Substitutions in an antibody Fv against a coral SGNH hydrolase-type esterase domain

The target, an SGNH hydrolase-type esterase domain-containing protein from Scleractinia: MAVRILAFGNSLTEGWCEFGTRFHPYTLKLQNLIESECKTESIDIVNRGVSGETIDEMNARLPEVLDEGGPFDIVIILGGTNDLGMRLDENGEPLFSRLRSLHELALRHSPLSVAVTVPETGYETMDGYTVVREKRLQVNALLKNFVQQCGSKMLVSDLATKLPRESLSDEDRRTLWADHLHFSPAGYDRMGEIIFEDIRHCLSKTLNA

The starting Fv: VH: EVQLVQSGAEVKKPGASVKVSCKASGYNLFFFFNYWVRQAPGQGLEWIGEIFPLDDKENFNEKFKSRATLTVDTSTSTAYLELSSLRSEDTAVYYCARDFRLDYWGQGTLVTVSS VL: DIQMTQSPSSLSASVGDRVTITCKASQNIDERLAWFQQKPGKAPKGLIYSTSIRQSGVPSRFSGSGSGTDFTLTISSLQPEDFATYYCQQQYDEERTFGQGTKVEIK

Computed backbone of the complex, before any changes:
């Protein structure tokens, strides 16, 4: 039986590039890396990223994705970038609560849910938007704590720390980031590498069971 | 509540310009595409272009690229379409919409170009 | 240039009928297709994006399917408020092309 992985999210999962005219999802690289490591196994990665979606829209969509496309052995969820700027007077707790709901639903349909931390944005250092950075950091901290409390049912992939934006050299930033929100194709490949490294130990257990 | 309210109807002569406004409420224009579509009388929908203020990027239907300008003023929550060098075939209802999914639409602005 | 061709151009149907509208792209557009409803004198209304995902508040009788070049909008049980013109739109390239429309009329 193939190991089935759902990649669920928004533009960063769909692989949005070039003003929405090209898509280069991280799941392409992830597929290649898993196939290279697990040469005897069939791996089916289903990408259900939809650009522009908020977490509320993702919560509304996920039940049908799980019912129609399932069962999945692993569900990987990245969301929240589109939400960060929408309610500047809210802290990260309401956004985290909506992210938690996604993972709780995923765990009713899958034995493993992977939480990808919300990466940096290029606008969070601009005047009027520095509260977005604080919200993002709080959401990521809450998400990591939640994953720890869930034990072996959840993993975190700390994309936000491992693929930064502002601390990169200008050359590295231009290589990995296409704009204030989105990666370049090379950035999406790097995201695939990061997620692979963070989940590969669970793939060995699943494939060998 | 998300709403898009457009400026009133315009009558123009060939060669003139028109500027249609689209005032948004219930959300922050900075984070959303502002999308423009038109519909000539008795015809279908025609995409004009879009602007995404967050990335400071515009994209146009090639047909309009030389004559259309899209702007957003986030301080007034208003998007604008300016179309220059008007011709009689530019007579249409002009719509603004939110997001590339076009989830909310303005009520439309009739622009009539006649001599 | 990606051209979008809808079929039929118009149809007559009764309340309760199952209605199927097709949209063909001149090249592969993956699943980057949206559907819109427009009533006379009104702005269009979004129905479906990404081929099959209903916009908020759209009744479950509306469904979309397809991939690549061939796409379908289905209304499982036509209601009086569904008599309108329906448009598809490709969102794959920078032209964002609409289909020519399909008018659904009361029989």
């Amino acid at each position: 039986m193939a190991v089935r992985i759902l990649a669920f999210g928004n533009s960063l999962t769909e692989g949005w590039c070039e003003f929405g005219t090209r898509f280069h999802p991280y799941t392409l690289k992830l597929q290649n890396l898993i196939e290279s490591e697990c040469k005897t196994e069939s791996i089916d990665i289903v990408n259900r990223g939809v650009s522009g979606e908020t977490i509320d829209e993702m919560n509304a969509r996920l039940p049908e994705v799980l019912d129609e496309g399932g069962p999945f052995d692993i569900v990987i969820i990245l969301g929240g970038t589109n939400d960060l700027g929408m309610r500047l007077d809210e802290n990260g707790e309401p956004l985290f609560s909506r992210l938690r709901s996604l993972h709780e639903l995923a765990l009713r349909h899958s034995p493993l849910s992977v939480a990808v931390t919300v990466p940096e944005t290029g606008y969070e250092t601009m005047d009027g938007y520095t509260v977005v950075r604080e919200k993002r950091l709080q959401v990521n901290a809450l998400l990591k704590n939640f994953v720890q409390q869930c034990g072996s049912k959840m993993l975190v992939s700390d994309l936000a720390t491992k693929l930064p934006r502002e601390s990169l050299s200008d050359e590295d930033r231009r290589t990995l980031w296409a704009d204030h929100l989105h990666f370049s194709p090379a950035g999406y490949d790097r995201m695939g590498e990061i997620i692979f490294e963070d989940i590969r130990h669970c793939l060995s257990k699943t494939l060998n069971a | 509540e998300v709403q898009l309210v457009q400026s009133g109807a315009e009558v123009k002569k060939p060669g003139a310009s028109v500027k249609v406004s689209c005032k948004a409420s219930g959300y922050n224009l900075f984070f959303f595409f502002n999308y423009w579509v038109r519909q000539a009388p008795g015809q279908g929908l025609e995409w004009i272009g879009e602007i995404f203020p967050l990335d400071d990027k515009e994209n146009f239907n090639e047909k309009f690229k030389s004559r259309a300008t899209l702007t957003v003023d986030t301080s007034t929550s208003t998007a604008y379409l300016e179309l220059s060098s008007l011709r009689s075939e530019d007579t249409a209802v002009y719509y603004c919409a939110r997001d590339f999914r076009l989830d909310y639409w303005g009520q439309g602005t009739l622009v009539t170009v006649s001599s | 240039d990606i051209q979008m061709t809808q079929s039929p151009s118009s149809l007559s149907a009764s309340v309760g009928d199952r209605v199927t509208i097709t949209c063909k792209a001149s090249q592969n557009i993956d699943e980057r297709l949206a559907w819109f409803q427009q009533k006379p004198g009104k702005a269009p209304k979004g129905l479906i994006y990404s081929t099959s995902i209903r916009q908020s508040g759209v009744p479950s009788r509306f469904s979309g399917s397809g991939s690549g070049t061939d796409f379908t909008l289905t209304i499982s049980s036509l209601q009086p408020e569904d008599f309108a013109t329906y448009y598809c739109q490709q969102q794959y390239d920078e032209e964002r092309t609409f289909g020519q429309g399909t008018k659904v009329e009361i029989k």

Numbering is sequential along each chain. Binder residues are marked VH or VL, and unmarked residues are the target's. All structures and effects here come from comparing computed predictions, and none is measured.

The site is mostly loops. It offers nonpolar side chains, including Trp16, Phe19, Phe23, Met86, Tyr123, Tyr129 and Leu181, alongside the acidic Glu14, Glu53, Glu57 and Asp179. In the starting design, four consecutive phenylalanines of CDR-H1 and several CDR-H2 residues cover much of the nonpolar surface, while VH Arg101 pairs with Glu57 and VL Arg32 with Glu14. Each mutant is made from the best design so far, the incumbent, and compared with it.

1. VH Glu58→Arg is likely, relative to the starting design, to be about neutral for predicted binding. This CDR-H2 position only grazes Phe19 with either side chain, which may explain why reversing its charge matters so little. VH Glu58 stays.

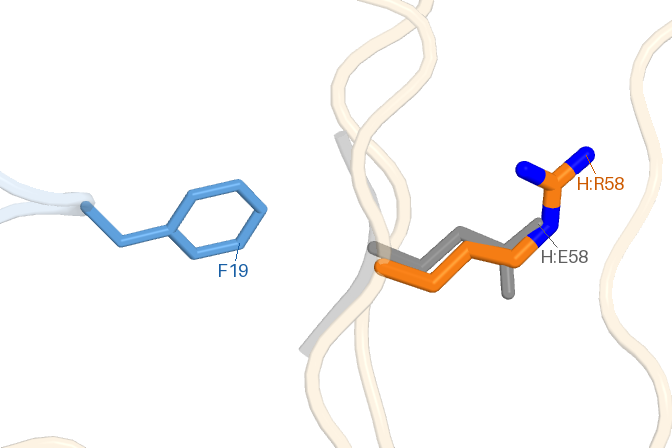
VH Glu58→Arg beside Phe19, with the old side chain in gray, the new one in orange and target residues in blue. The close-ups each come from a single predicted structure, whose polar contacts are dashed; only those that persist from model to model count as bonds in the text.

2. For VH Lys57→Tyr, the predicted consequence is a gain in binding. Both residues lie against Phe19, but a flat aromatic ring is plausibly a better partner for it than a flexible, charged chain. VH Phe52 and VH Asp55 take over from VH Glu50 and VH Asn59 around Phe19, and VH Phe30 reaches Met126. This mutant becomes the incumbent.

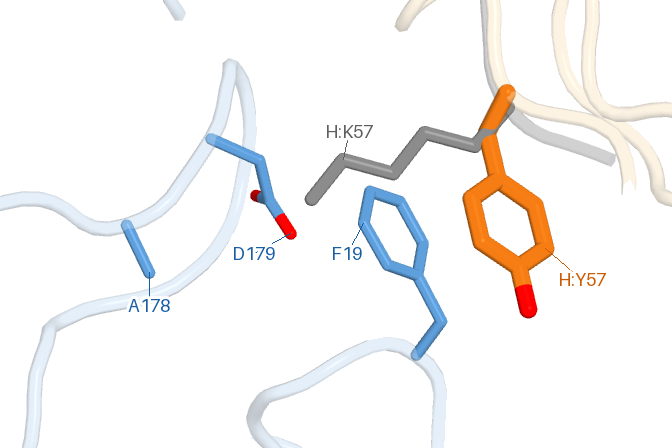
VH Lys57→Tyr with Phe19, Ala178 and Asp179.

3. The model estimates that VH Phe33→Leu greatly diminishes binding. The CDR-H1 phenylalanine rests on Trp16 and Phe19, whereas leucine keeps no stable contact, and VH Phe100 also leaves Gly52. In this setting, leucine apparently cannot stand in for the ring, and no neighbor makes up the loss. VH Phe33 stays.

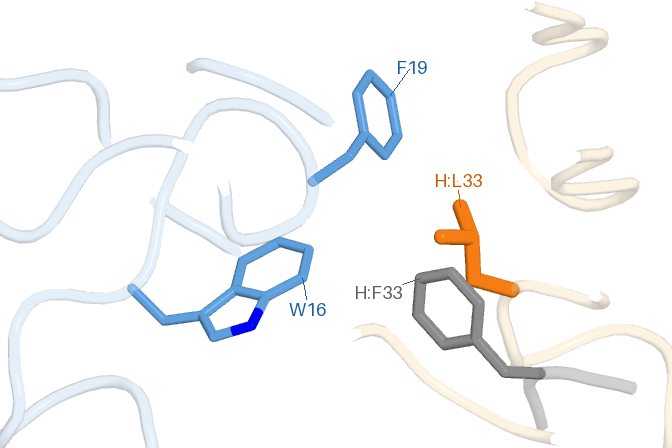
VH Phe33→Leu with Trp16 and Phe19.

4. VH Phe31→Tyr/VL Tyr49→Asp is a large predicted loss for binding. VH Phe31 sits against Gly85, Tyr123 and Tyr129, while the framework residue VL Tyr49 touches Val50 and hydrogen-bonds to Glu53. An aspartate near that glutamate could be repelled, but the mutant cannot be placed reliably on the target, and the two effects cannot be separated. Neither substitution is kept.

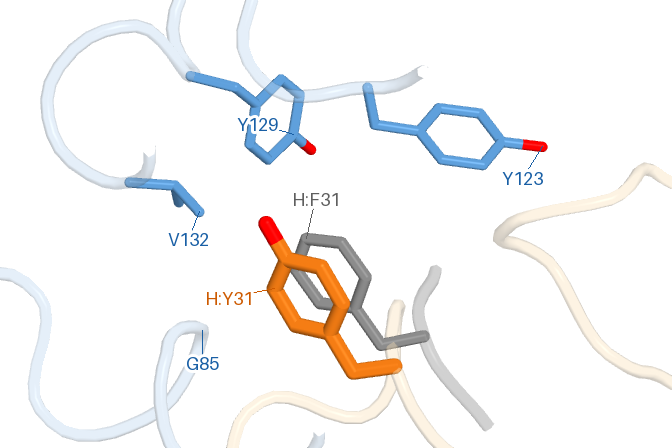
VH Phe31→Tyr with Gly85, Tyr123, Tyr129 and Val132.

5. The VH Phe31→Ile/VH Arg101→Ser change seems, in the prediction, to hurt badly. In CDR-H3, VH Arg101 forms a salt bridge with Glu57 and a hydrogen bond to the Gly52 backbone. Serine has neither the charge nor the reach to replace it, although the ring at VH 31 goes at the same time. No dependable binding mode emerges, and the incumbent stands.

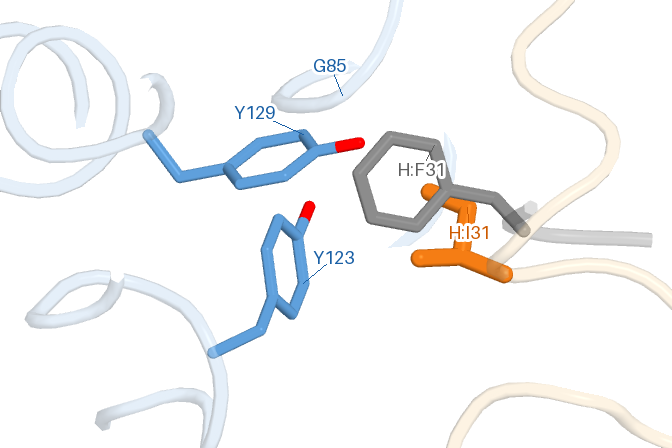
VH Phe31→Ile with Gly85, Tyr123 and Tyr129.

6. VH Tyr57→Ser/VL Tyr92→Phe is likely, relative to the incumbent, to be very detrimental to predicted binding. Serine removes the ring that meets Phe19, whereas VL Tyr92, in CDR-L3, only brushes Gly20 and Thr21. That makes the serine the more natural suspect, but the pair is tested together and the mutant's placement is uncertain. Both tyrosines stay.

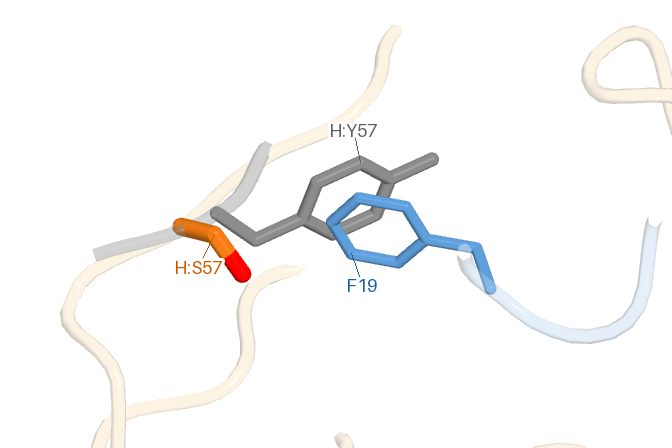
VH Tyr57→Ser with Phe19.

7. For VH Phe31→Asn/VH Tyr57→Leu, the predicted consequence is a large loss. Two rings go at once, one from the Tyr123 patch and one from Phe19, and the model finds no convincing arrangement of the complex. Reduced aromatic packing is a reasonable explanation, though neither position can be singled out. The incumbent is unchanged.

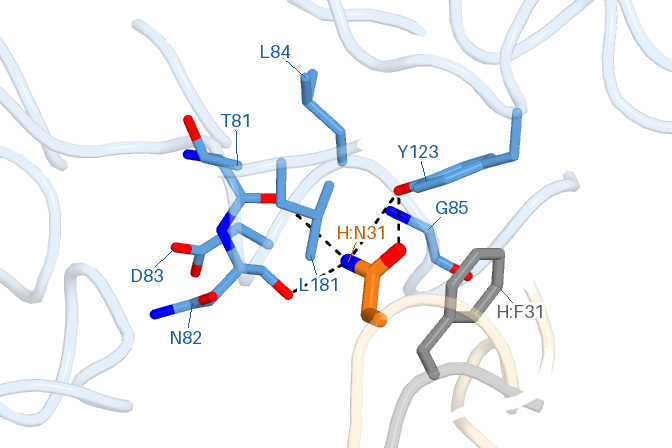
VH Phe31→Asn with nearby residues, including Asn82, Gly85, Tyr123 and Leu181.

8. The model estimates that VH Phe52→Tyr boosts binding. This CDR-H2 residue lies against Phe19 both before and after. Tyrosine preserves the ring and adds a hydroxyl, but no new contact appears to account for the gain. The mutant becomes the incumbent.

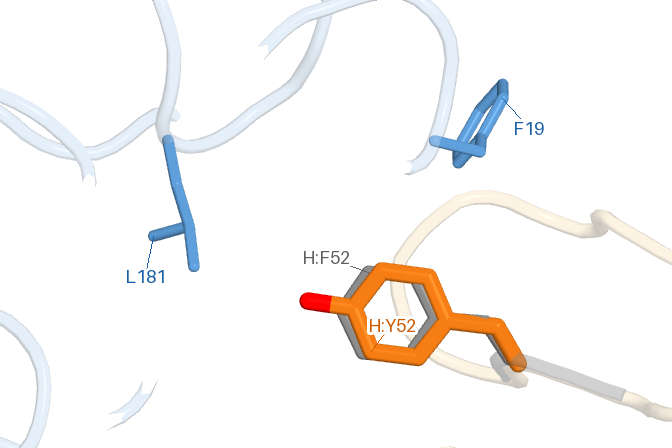
VH Phe52→Tyr with Phe19 and Leu181.

9. VH Phe31→Ile, on its own, is a predicted loss for binding. Isoleucine keeps Tyr123 but trades Gly85 and Tyr129 for Asn82 and Leu181, and the Fv shifts on the target. Neighbors pick up some packing, but the hydrogen bonds from VH Asn28 to Tyr129 and from VH Asp55 to the His180 backbone break. The cost may therefore lie in the shift more than in isoleucine itself. VH Phe31 stays.

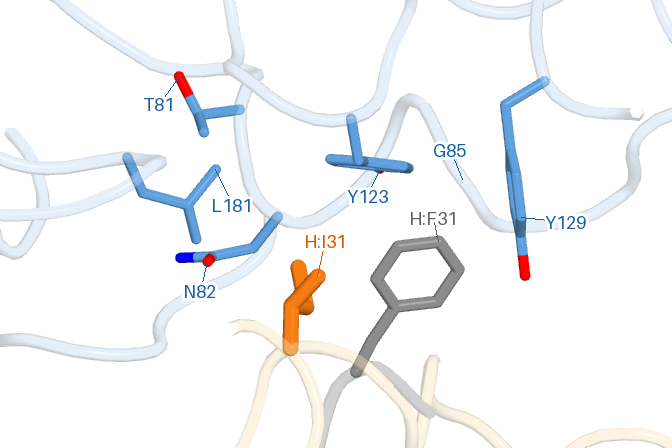
VH Phe31→Ile with Asn82, Gly85, Tyr123, Tyr129 and Leu181.

10. The VH Tyr57→Arg change seems to hurt predicted binding severely. Arginine still touches Phe19, but VH Phe33 loses that ring, VL Arg96 loses its hydrogen bond to the Phe19 backbone, and VH Phe30 leaves Met126. Tyrosine appears to support the surrounding contacts in a way that this long, charged chain does not, and it is retained.

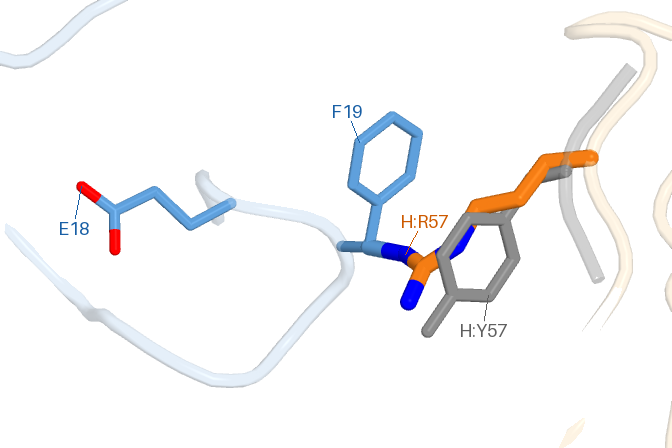
VH Tyr57→Arg with Glu18 and Phe19.

11. VH Tyr57→Glu is likely, relative to the incumbent, to be strongly detrimental to predicted binding. Glutamate also reaches Phe19, and VH Phe30 again loses Met126. Since lysine, arginine and glutamate all fare worse than tyrosine, the position seems to prefer an uncharged ring to a charge of either sign. VH Tyr57 stays.

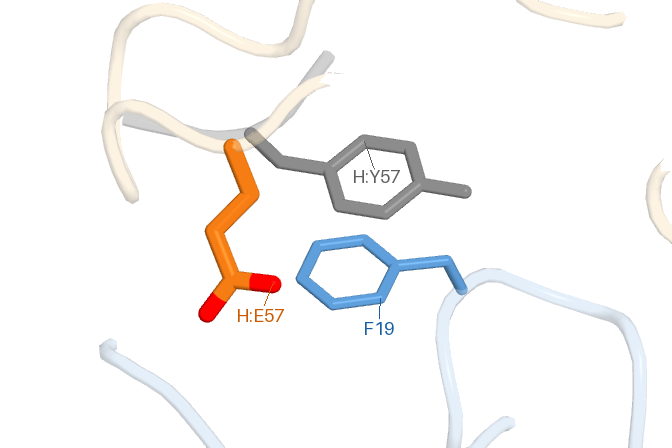
VH Tyr57→Glu with Phe19.

12. For VH Phe31→Ile/VL Gln91→Phe, the predicted consequence is a gain. Isoleucine now holds Gly85 and Tyr123, and VH Asn28 hydrogen-bonds to the Gly85 backbone. In CDR-L3, VL Gln91 only skims Gly20, whereas phenylalanine meets Phe23. VH Phe100 moves from Ser51 and Gly52 to Gly20 and Phe23, while VL Tyr49 gives up its bond to Glu53. Because the isoleucine alone is unfavorable in the same background, VL Phe91 evidently makes the difference, perhaps by building an aromatic cluster around Phe23. Both substitutions enter the incumbent.

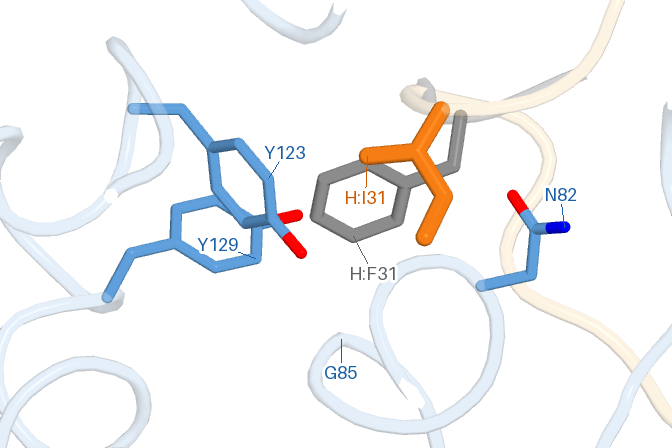
VH Phe31→Ile with Asn82, Gly85, Tyr123 and Tyr129.

13. The model estimates that VH Tyr57→Arg/VL Tyr92→Gln sharply diminishes binding. Arginine remains on Phe19, while glutamine loses the faint touch that VL Tyr92 has with Thr21. VH Phe30 gains Tyr123, but VH Ile31 leaves Gly85 and the salt bridge from VL Arg32 to Glu14 breaks. The result agrees with mutant 10, although the glutamine's share is unknown. Neither substitution is kept.

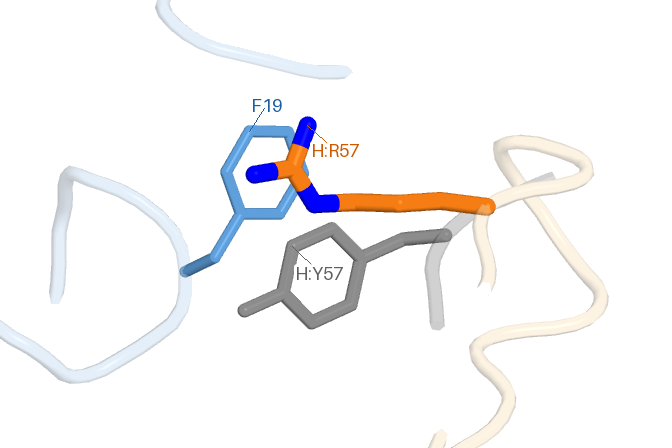
VH Tyr57→Arg with Phe19.

14. VH Phe32→His/VH Phe100→Glu is a predicted loss for binding. Histidine fails to hold Met86 as VH Phe32 does. Glutamate makes a hydrogen bond to Trp16 but gives up the packing of VH Phe100 against Trp16, Gly20 and Phe23, and the bond from VH Asn28 to Gly85 also goes. One new polar contact apparently cannot repay the combined losses, so both phenylalanines stay.

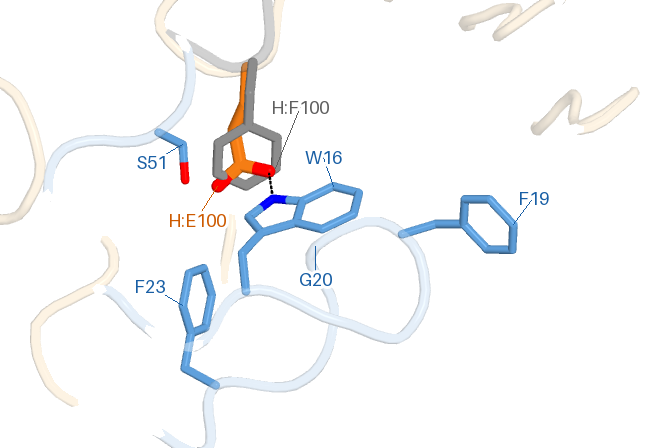
VH Phe100→Glu with Trp16, Phe19, Gly20, Phe23 and Ser51.

15. The VH Phe33→Ala/VL Ser52→Asp change seems to help predicted binding. Alanine gives up Trp16 and Phe19, but VH Tyr52 now reaches Trp16, while VH Arg101 loses its packing against Gly52. VL 52, in CDR-L2, has no lasting target contact as serine or aspartate. Alanine may leave room for VH Tyr52 in a way that leucine would not, but the background has changed since mutant 3, and neither substitution is tested alone. Both are carried forward.

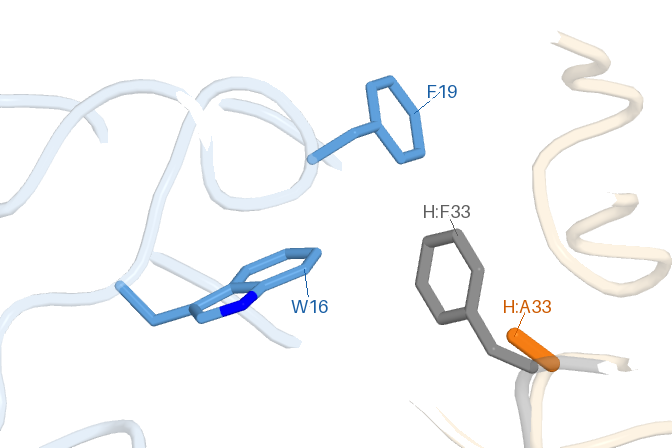
VH Phe33→Ala with Trp16 and Phe19.

Mutant 15 is the best design overall, with a confidently modelled interface and far better predicted binding than the start. It carries VH Phe31→Ile/Phe33→Ala/Phe52→Tyr/Lys57→Tyr and VL Ser52→Asp/Gln91→Phe.

The final Fv: VH: EVQLVQSGAEVKKPGASVKVSCKASGYNLFIFANYWVRQAPGQGLEWIGEIYPLDDYENFNEKFKSRATLTVDTSTSTAYLELSSLRSEDTAVYYCARDFRLDYWGQGTLVTVSS VL: DIQMTQSPSSLSASVGDRVTITCKASQNIDERLAWFQQKPGKAPKGLIYSTDIRQSGVPSRFSGSGSGTDFTLTISSLQPEDFATYYCQQFYDEERTFGQGTKVEIK

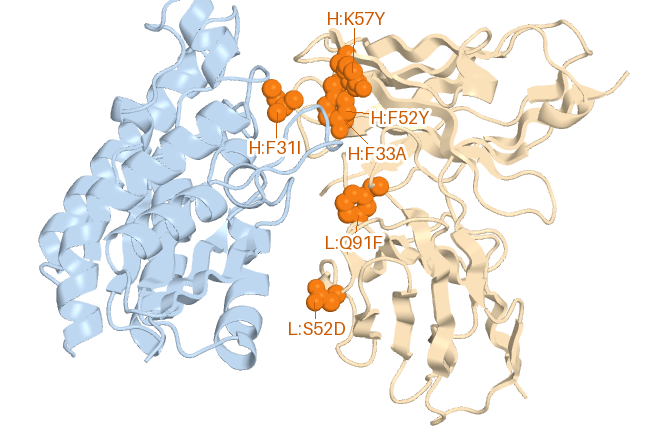
The final complex, with the target in pale blue, the binder in pale orange and side chains that differ from the start as orange spheres.

The predictions favor a binder that meets this target's aromatic residues with rings of its own. The clearest preferences are tyrosine at VH 57, against Phe19, and at VH 52, against Phe19 and Trp16. Phenylalanines at VH 100 and VL 91 cover Phe23. Nonpolar side chains at VH 30, 31, 32 and 54 cover the patch formed by Met86, Tyr123, Met126, Tyr129 and Leu181.

The modelled interface also answers the target's acids with arginines: VH Arg101 with Glu57, VL Arg32 with Glu14, and VL Arg54 with Glu64 and Glu68. VH Asn28 and VH Asp55 add hydrogen bonds. None of these polar residues is tested alone, nor are the like-charge approaches of VH Asp55 to Asp179 and VH Asp103 to Glu57.

The predictions disfavor charge at VH 57, leucine at VH 33 and, as a pair, polar replacements at VH 32 and VH 100. Smaller side chains in CDR-H1 call for care: isoleucine at VH 31 is favored only alongside VL Phe91, and alanine at VH 33 is seen only with VL Asp52, in a design where VH Tyr52 takes over Trp16.